The target is acetolactate synthase 3 regulatory subunit, from Planctomycetota.

Target sequence: MKIQQLSVFLENKPGQMAAVFDILGKSSVNIITMSTADTEQFGILRIITPEWEKAKTVLEKGQFVVNLTPVIAIQVPHKPGGLSSILALFQNQGINIEYMYAFPCAHTTEAVLIARFEDPCNVADVINATSDFKILSEADVFKEKKSCEIQS

Starting binder, a 69-residue minibinder: GREEKAEMIRKYVKEFAKENGIKVSEEIVEEVVEILLFFMKDFKEPKEKPSETRKKLMGKMINYFLRNQ

Predicted structure:
């Protein structure tokens, strides 16, 4: 049900993000998607990768503070208001999202929403009760290589 | 909730400062608490004890604010 996200702590100084990607590239870590979040003083780089164990190891060797953060991946079908519909669903169910980001599926009109929940206990039941949204496994996200691949 | 997490983090910040002989104002403690709450969305762990990763994160934030006093 949950996907491992890398959460990389960034100090507010030049070249930190470039150093992260240099380390990951030299270790042949494949990145499916990423997102950033910042305060005025610090930042977090969030990375989805099939090689999350290797990525954590090599980044820690490079002196970065890294955490494996469980997140939920949700397939959102292509239609007007698809993202707003899922957000309204969560609001109506009293589900607090701590953060989210999305990436498109290159071979479909669907997207994947990556979300962190304050209390994830009921999220699967809420999503599985719908016909429009689907929770994705690691196999769904990682085995589709760099995106959600769906036969057209 | 948030208030419960903030109080736990405040305790950690004050304990860390005391253990390291660091004098911090209440204003700095509250700034660190708010930023740690932001980062704890990604660095949350089981409630029973703080991780070494959280201790490293807390140390970096306290040192930043002390240098910028």
């Amino acid at each position: 049900m949950k996907i491992q996200q890398l959460s990389v702590f960034l100090e507010n100084k030049p070249g930190q993000m470039a150093a992260v990607f240099d380390i990951l590239g030299k270790s042949s870590v494949n990145i499916i998607t990423m997102s950033t979040a910042d305060t005025e003083q610090f930042g977090i780089l969030r990375i989805i990768t099939p090689e999350w164990e290797k990525a954590k190891t090599v980044l820690e060797k490079g002196q970065f503070v890294v955490n494996l953060t469980p997140v939920i991946a949700i397939q959102v079908p292509h239609k007007p208001g698809g993202l707003s519909s899922i957000l309204a669903l969560f609001q109506n169910q009293g589900i607090n999202i701590e953060y989210m980001y999305a990436f498109p599926c290159a071979h479909t009109t669907e997207a994947v929403l990556i979300a962190r929940f304050e209390d994830p206990c009921n999220v699967a039941d809420v999503i599985n009760a719908t016909s429009d949204f689907k929770i994705l496994s690691e196999a769904d996200v990682f085995k589709e290589k760099k995106s959600c691949e769906i036969q057209s | 909730g948030r208030e419960e997490k903030a109080e736990m983090i405040r305790k950690y910040v004050k304990e860390f400062a005391k253990e390291n002989g660091i004098k911090v104002s209440e204003e700095i403690v509250e700034e660190v608490v708010e930023i740690l709450l932001f980062f704890m969305k990604d660095f949350k762990e089981p409630k029973e004890k703080p991780s070494e990763t959280r201790k490293k994160l807390m140390g970096k934030m306290i040192n930043y604010f002390l240098r910028n006093q």

None of these binders has been made or tested; all structures and binding effects are predictions.

## Mutant 1

K41R lengthens a positive side chain in the binder's helix 2, and L57D puts a charge in helix 3. The starting design cannot be placed reliably on the target, so the old residues' contacts are unknown. Predicted affinity is lower. The mutant's placement is also uncertain, leaving no structural explanation, and the start remains the working design.

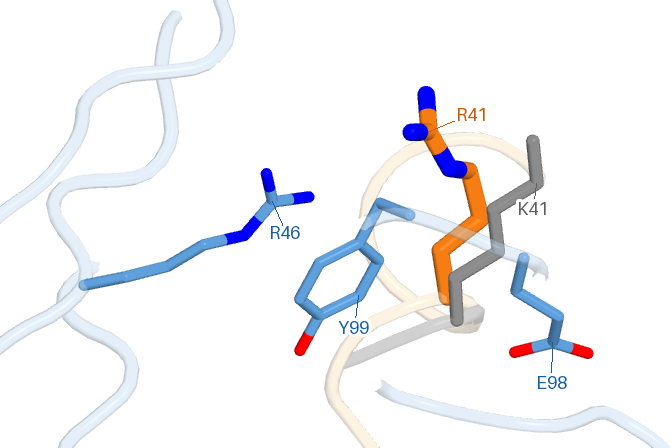
K41R near the target's Arg46, Glu98 and Tyr99, with the old side chain gray, the new one orange and target residues blue. Here and below, any dashes link polar atoms that lie close in one sampled model; a bond that most other predictions lack is treated as absent in the text.

## Mutant 2

F38L in helix 2 and K60I in helix 3 again replace residues with no known partners. The mutant is predicted to bind better and becomes the working design. It has a defined position: Ile60 rests against the target's Phe9, and Leu38 grazes target residues Ala37, Asp38 and Thr39. Isoleucine plausibly suits an aromatic neighbor better than lysine does, though either mutation could be responsible.

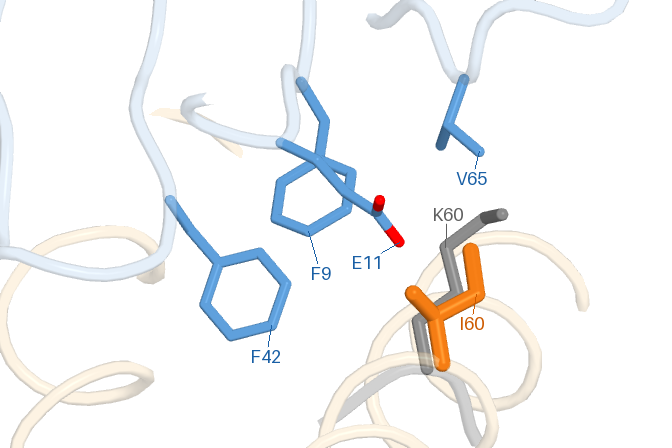
K60I with the target's Phe9, Glu11, Phe42 and Val65.

## Mutant 3

F39M, P46T and M61I come together. Binder Phe39 lies against the target's Phe9, Phe42, Gly43 and Ile44, and binder Met61 against the same two phenylalanines; loop residue Pro46 has no lasting partner.

The result is a predicted gain, and all three are kept. Met39 and Ile61 inherit their predecessors' contacts, while Thr46 stays free. Binder Leu38 settles onto target Asp38, and binder Phe43 leaves target Ile44. The hydrophobic side chains may fit together better, but the contacts single out no cause.

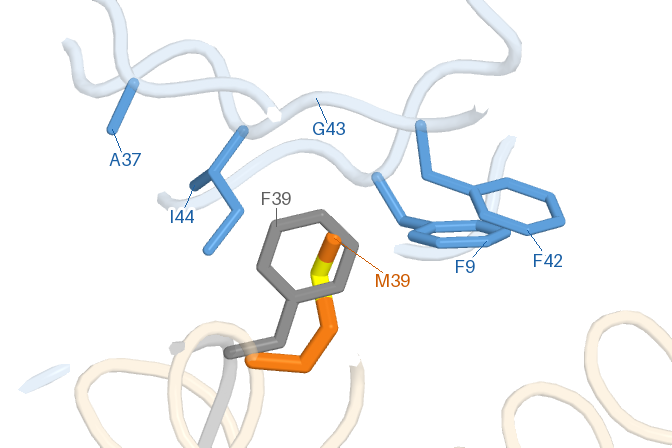
F39M with the target's Phe9, Ala37, Phe42, Gly43 and Ile44.

## Mutant 4

K5E reverses a charge in helix 1, where Lys5 forms salt bridges with the target's Glu98 and Glu118. T46V changes a loop residue that makes no stable contact.

The pair is expected to hurt and is dropped. Neither new residue engages the target. Binder Lys44 picks up Glu98 and binder Phe43 regains target Ile44, but this probably does not repay the lost bridges: a glutamate is a poor partner for an acidic patch.

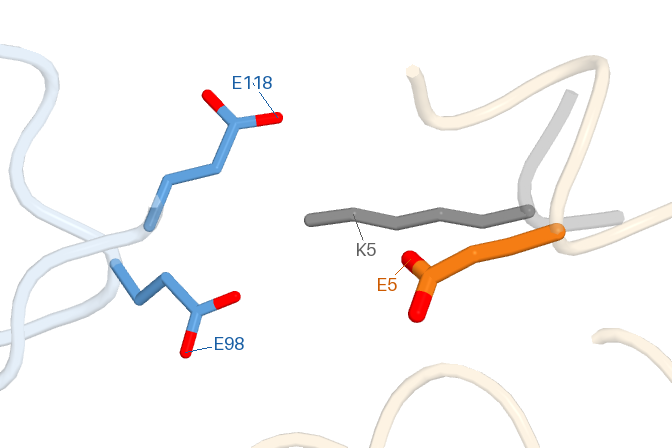
K5E with the target's Glu98 and Glu118.

## Mutant 5

K41E and D42N alter neighbors in helix 2. Lys41 lies along the target's Glu98 and Tyr99, hydrogen-bonds to the Glu98 backbone and uses its own backbone to bond with Arg116. Asp42 forms a salt bridge with target Arg46 and hydrogen bonds with Gln5, Ser7 and Tyr99, while its backbone bonds to target Asn67 and Thr69.

Predicted affinity is far lower, and the binder can no longer be placed reliably. Asparagine lacks the charge to pair with Arg46, and Glu41 would sit beside the target's acidic Glu98. Either could explain the loss, and neither is kept.

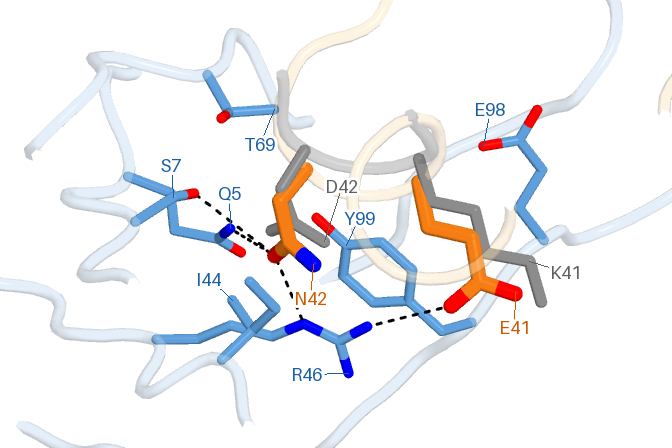
D42N and K41E with the target's Gln5, Ser7, Arg46, Glu98 and Tyr99.

## Mutant 6

K41R is now tried alone, replacing the lysine that touches the target's Glu98, Tyr99 and Arg116. Predicted binding is essentially unchanged, so the working design keeps Lys41. Arginine reproduces the same contacts, suggesting that either long, positive side chain serves here.

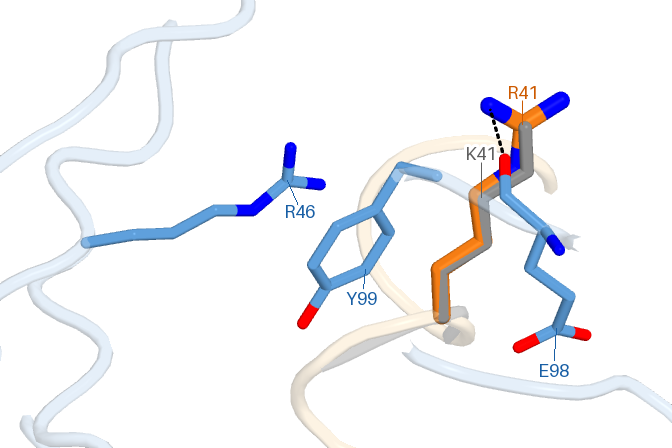
K41R with the target's Arg46, Glu98 and Tyr99.

## Mutant 7

I35V removes a single carbon from a helix 2 residue resting on the target's Phe42. This is expected to help, and it is carried forward. Val35 still reaches Phe42. Binder Leu38 now presses against target Thr39 and binder Phe43 against target Ile44, although Lys41 loses its hydrogen bond to the Glu98 backbone. The smaller side chain may let the helix sit more snugly.

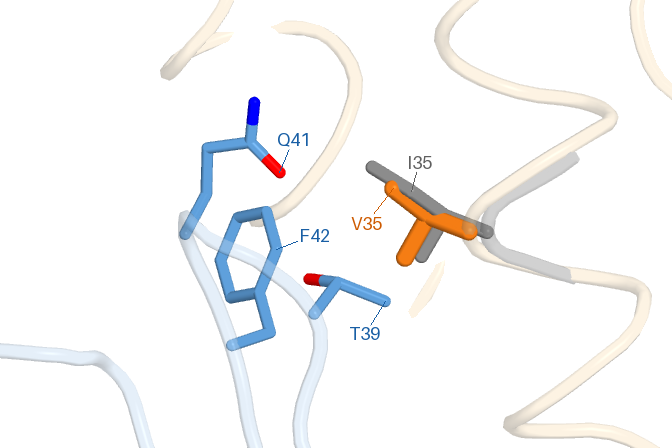
I35V with the target's Thr39, Gln41 and Phe42.

## Mutant 8

This mutant combines K41P, D42L, N63P and L66R. Lys41 touches the target's Glu98, Tyr99 and Arg116, and Asp42 holds its polar network around target Arg46. Asn63 and Leu66, in helix 3, have no consistent partners.

A large predicted loss follows, with no trustworthy placement, and the set is discarded. Leucine cannot supply aspartate's side-chain bonds. The prolines may also distort their helices, since proline has no backbone NH to donate.

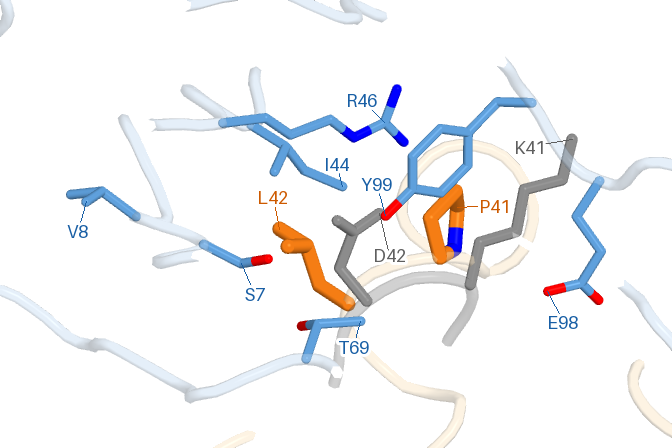
D42L and K41P, overlaid on the earlier design's pose, with the target's Ser7, Arg46, Glu98 and Tyr99.

## Mutant 9

The mutations are K5R, F43L, K47V and T53I. Lys5 bridges the target's Glu98 and Glu118, and loop residue Phe43 covers target Ser7, Phe9, Ile44 and Asn67. Lys47 has no stable contact, while Thr53 only brushes target Val65 and Val66.

Predicted affinity is higher, making this the working design. Arg5 keeps both bridges, Leu43 retains Phe9 and Asn67, Ile53 meets Asn67, and Val47 stays free. Elsewhere, binder Leu38, Asp42 and Tyr64 reach target Ile44, Phe9 and Glu11, respectively. Binder Ile60 and Ile61 leave Phe9, and Met39 leaves target Gly43. Repacking over the target's strands may explain the gain, but no single mutation can be credited.

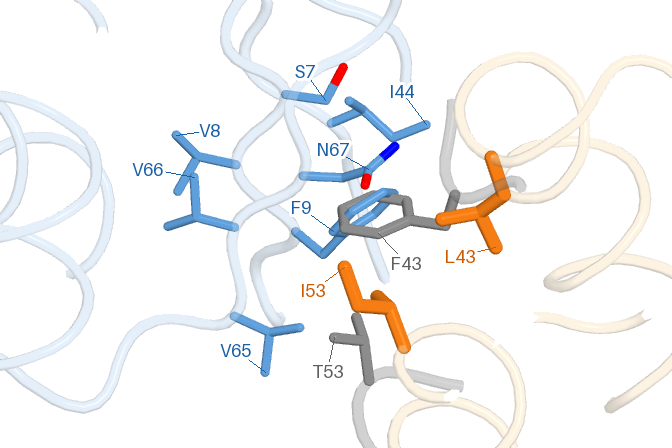
F43L and T53I with the target's Ser7, Phe9, Ile44, Val65 and Asn67.

## Mutant 10

M40D replaces a helix 2 residue with no lasting target contact, and D42L replaces the aspartate paired with target Arg46. The mutant is predicted to bind far worse, loses its defined position and is dropped. An acid two places earlier apparently cannot stand in for Asp42, and it may do harm of its own.

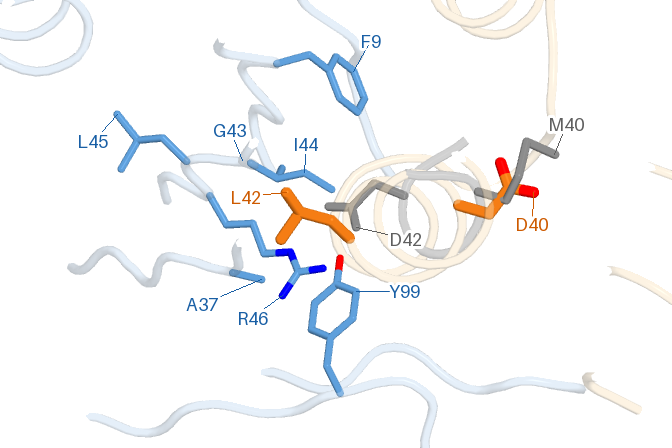
D42L and M40D, overlaid on the earlier design's pose, with the target's Phe9, Ile44, Arg46 and Tyr99.

## Mutant 11

E34K reverses the charge of a helix 2 residue that just skims the target's Thr39. R54I replaces a helix 3 residue with no steady partner.

Together they give a predicted gain and join the working design. Lys34 still only skims Thr39, and Ile54 stays off the target. Binder Ile53 gains target Val65 and binder Arg67 bridges to target Glu11, while Arg5 gives up Glu118. Any benefit seems indirect, perhaps through a small adjustment of helix 3.

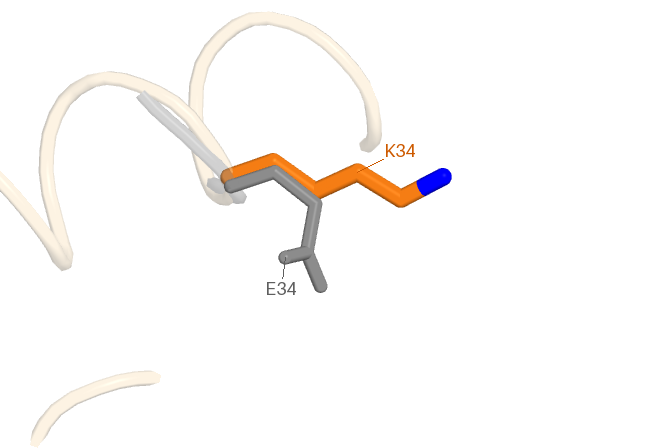
E34K, with no target residue near enough to be drawn.

## Mutant 12

D42L is paired with L43F. Asp42 bonds to the target's Arg46 and its polar neighbors; Leu43 touches target Phe9 and Asn67 and bonds through its backbone to Arg116.

Predicted affinity falls sharply, so both are rejected. The binder shifts, and Leu42 touches only target Ile44. Phe43 contacts target Ser7, Ile44 and Asn67, but binder Arg5 loses Glu98, Leu38 loses target Ala37 and Asp38, and binder Lys44 approaches the like-charged Arg116. Earlier working designs accommodate Phe43, so losing the aspartate's network is the likelier cause.

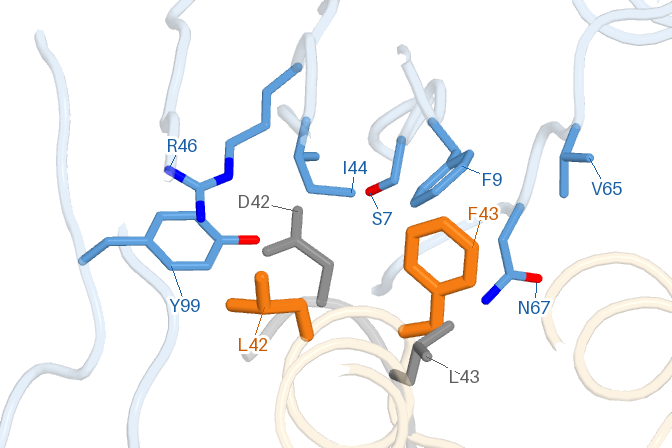
D42L and L43F with the target's Ser7, Phe9, Ile44, Arg46 and Asn67.

## Mutant 13

E26D, K41P, D42N and L43F come together. Glu26 has no stable target contact, whereas binder residues 41 to 43 engage the target's Glu98, Arg46 and Phe9, among others. The combination is expected to hurt greatly and is dropped. No reliable placement remains. Neutralizing Asp42 beside a new proline probably disrupts this stretch, though the effects cannot be separated.

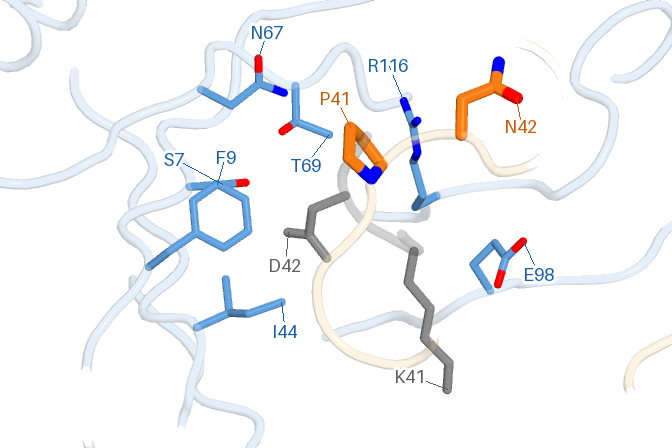
D42N and K41P, overlaid on the earlier design's pose, with the target's Ser7, Phe9, Asn67, Glu98 and Arg116.

## Mutant 14

D42K alone reverses the charge on the residue bonded to the target's Gln5, Ser7, Arg46 and Tyr99. The predicted loss is large, and Asp42 stays. The mutant has no dependable position, and here one mutation accounts for it. Lysine would bring a positive charge toward Arg46 and cannot accept hydrogen bonds as a carboxylate does.

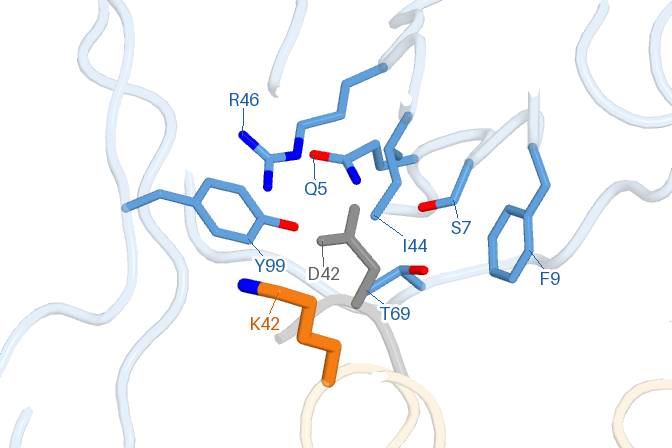
D42K with the target's Gln5, Ser7, Arg46 and Tyr99.

## Mutant 15

L38V, D42V, I53Y and Y64F all change interface residues. Leu38 covers the target's Ala37, Asp38, Thr39 and Ile44, and Asp42 pairs with Arg46. Ile53 touches target Val65 and Asn67, and Tyr64 lies against target Glu11, Gln41 and Phe42.

This mutant is predicted to bind much worse and is set aside; its placement is uncertain. Losing Asp42 could be enough, so little can be concluded about the other mutations.

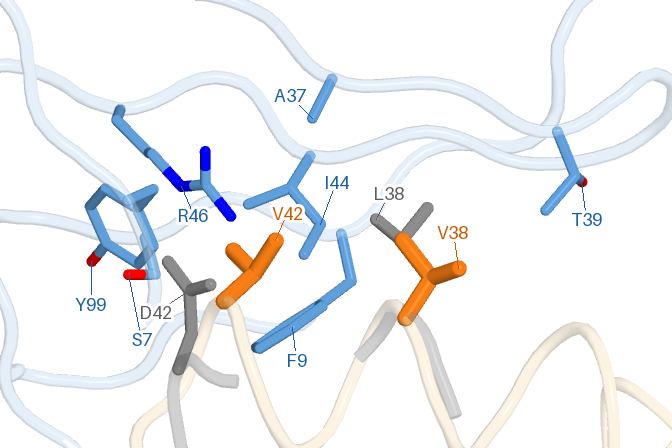
D42V and L38V, overlaid on the earlier design's pose, with the target's Ala37, Thr39, Ile44 and Arg46.

## Mutant 16

K41P and D42L are combined with E48P. Lys41 lies along the target's Glu98 and Tyr99, Asp42 bridges to Arg46, and loop residue Glu48 has no lasting partner. Predicted affinity is far lower, no reliable position emerges, and the working design stands. As with every replacement of Asp42, the missing carboxylate is a likely cause, and the prolines may add strain.

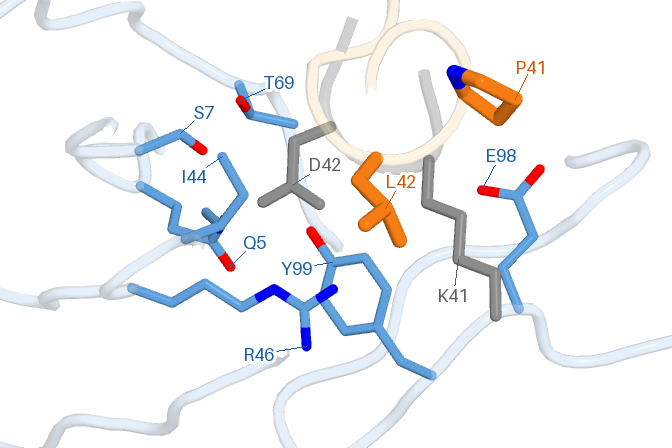
D42L and K41P with the target's Gln5, Ser7, Arg46, Glu98 and Tyr99.

## What the target wants

Mutant 11 is the best design overall. It is predicted to bind far better than the start and has a confidently modelled interface.

Final sequence: GREERAEMIRKYVKEFAKENGIKVSEEIVEEVVKVLLLMMKDLKETVEKPSEIIKKLMGIIINYFLRNQ

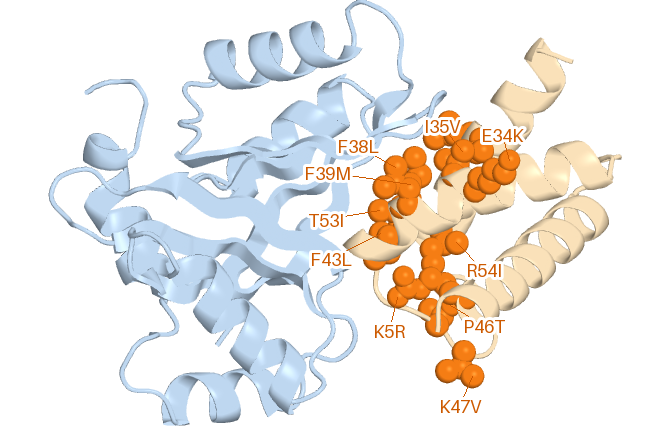
The final complex, with the target pale blue, the binder pale orange and side chains that differ from the start as orange spheres.

Above all, the predictions favor aspartate at binder position 42, paired with the target's Arg46 and hydrogen-bonded to Gln5, Ser7 and Tyr99. They also favor long, positive side chains near target Glu98, with lysine or arginine at binder positions 5 and 41. Binder Arg67 adds a salt bridge to target Glu11.

Around this polar anchor, the favored side chains are mostly nonpolar and medium-sized. Binder Val35, Leu38, Met39, Leu43, Leu57 and Ile61 together cover the target's Phe9, Phe42 and Ile44. Binder Ile53 and Lys56 lie against target Val65, and Tyr64 and Phe65 against target Gln41. Most of these positions are never varied alone, so their individual preferences are less certain.

The predictions argue against replacing Asp42, whether with asparagine, leucine, valine or lysine. Acids at binder positions 5 and 41 and proline at 41 also look unfavorable, although each appears only alongside other mutations.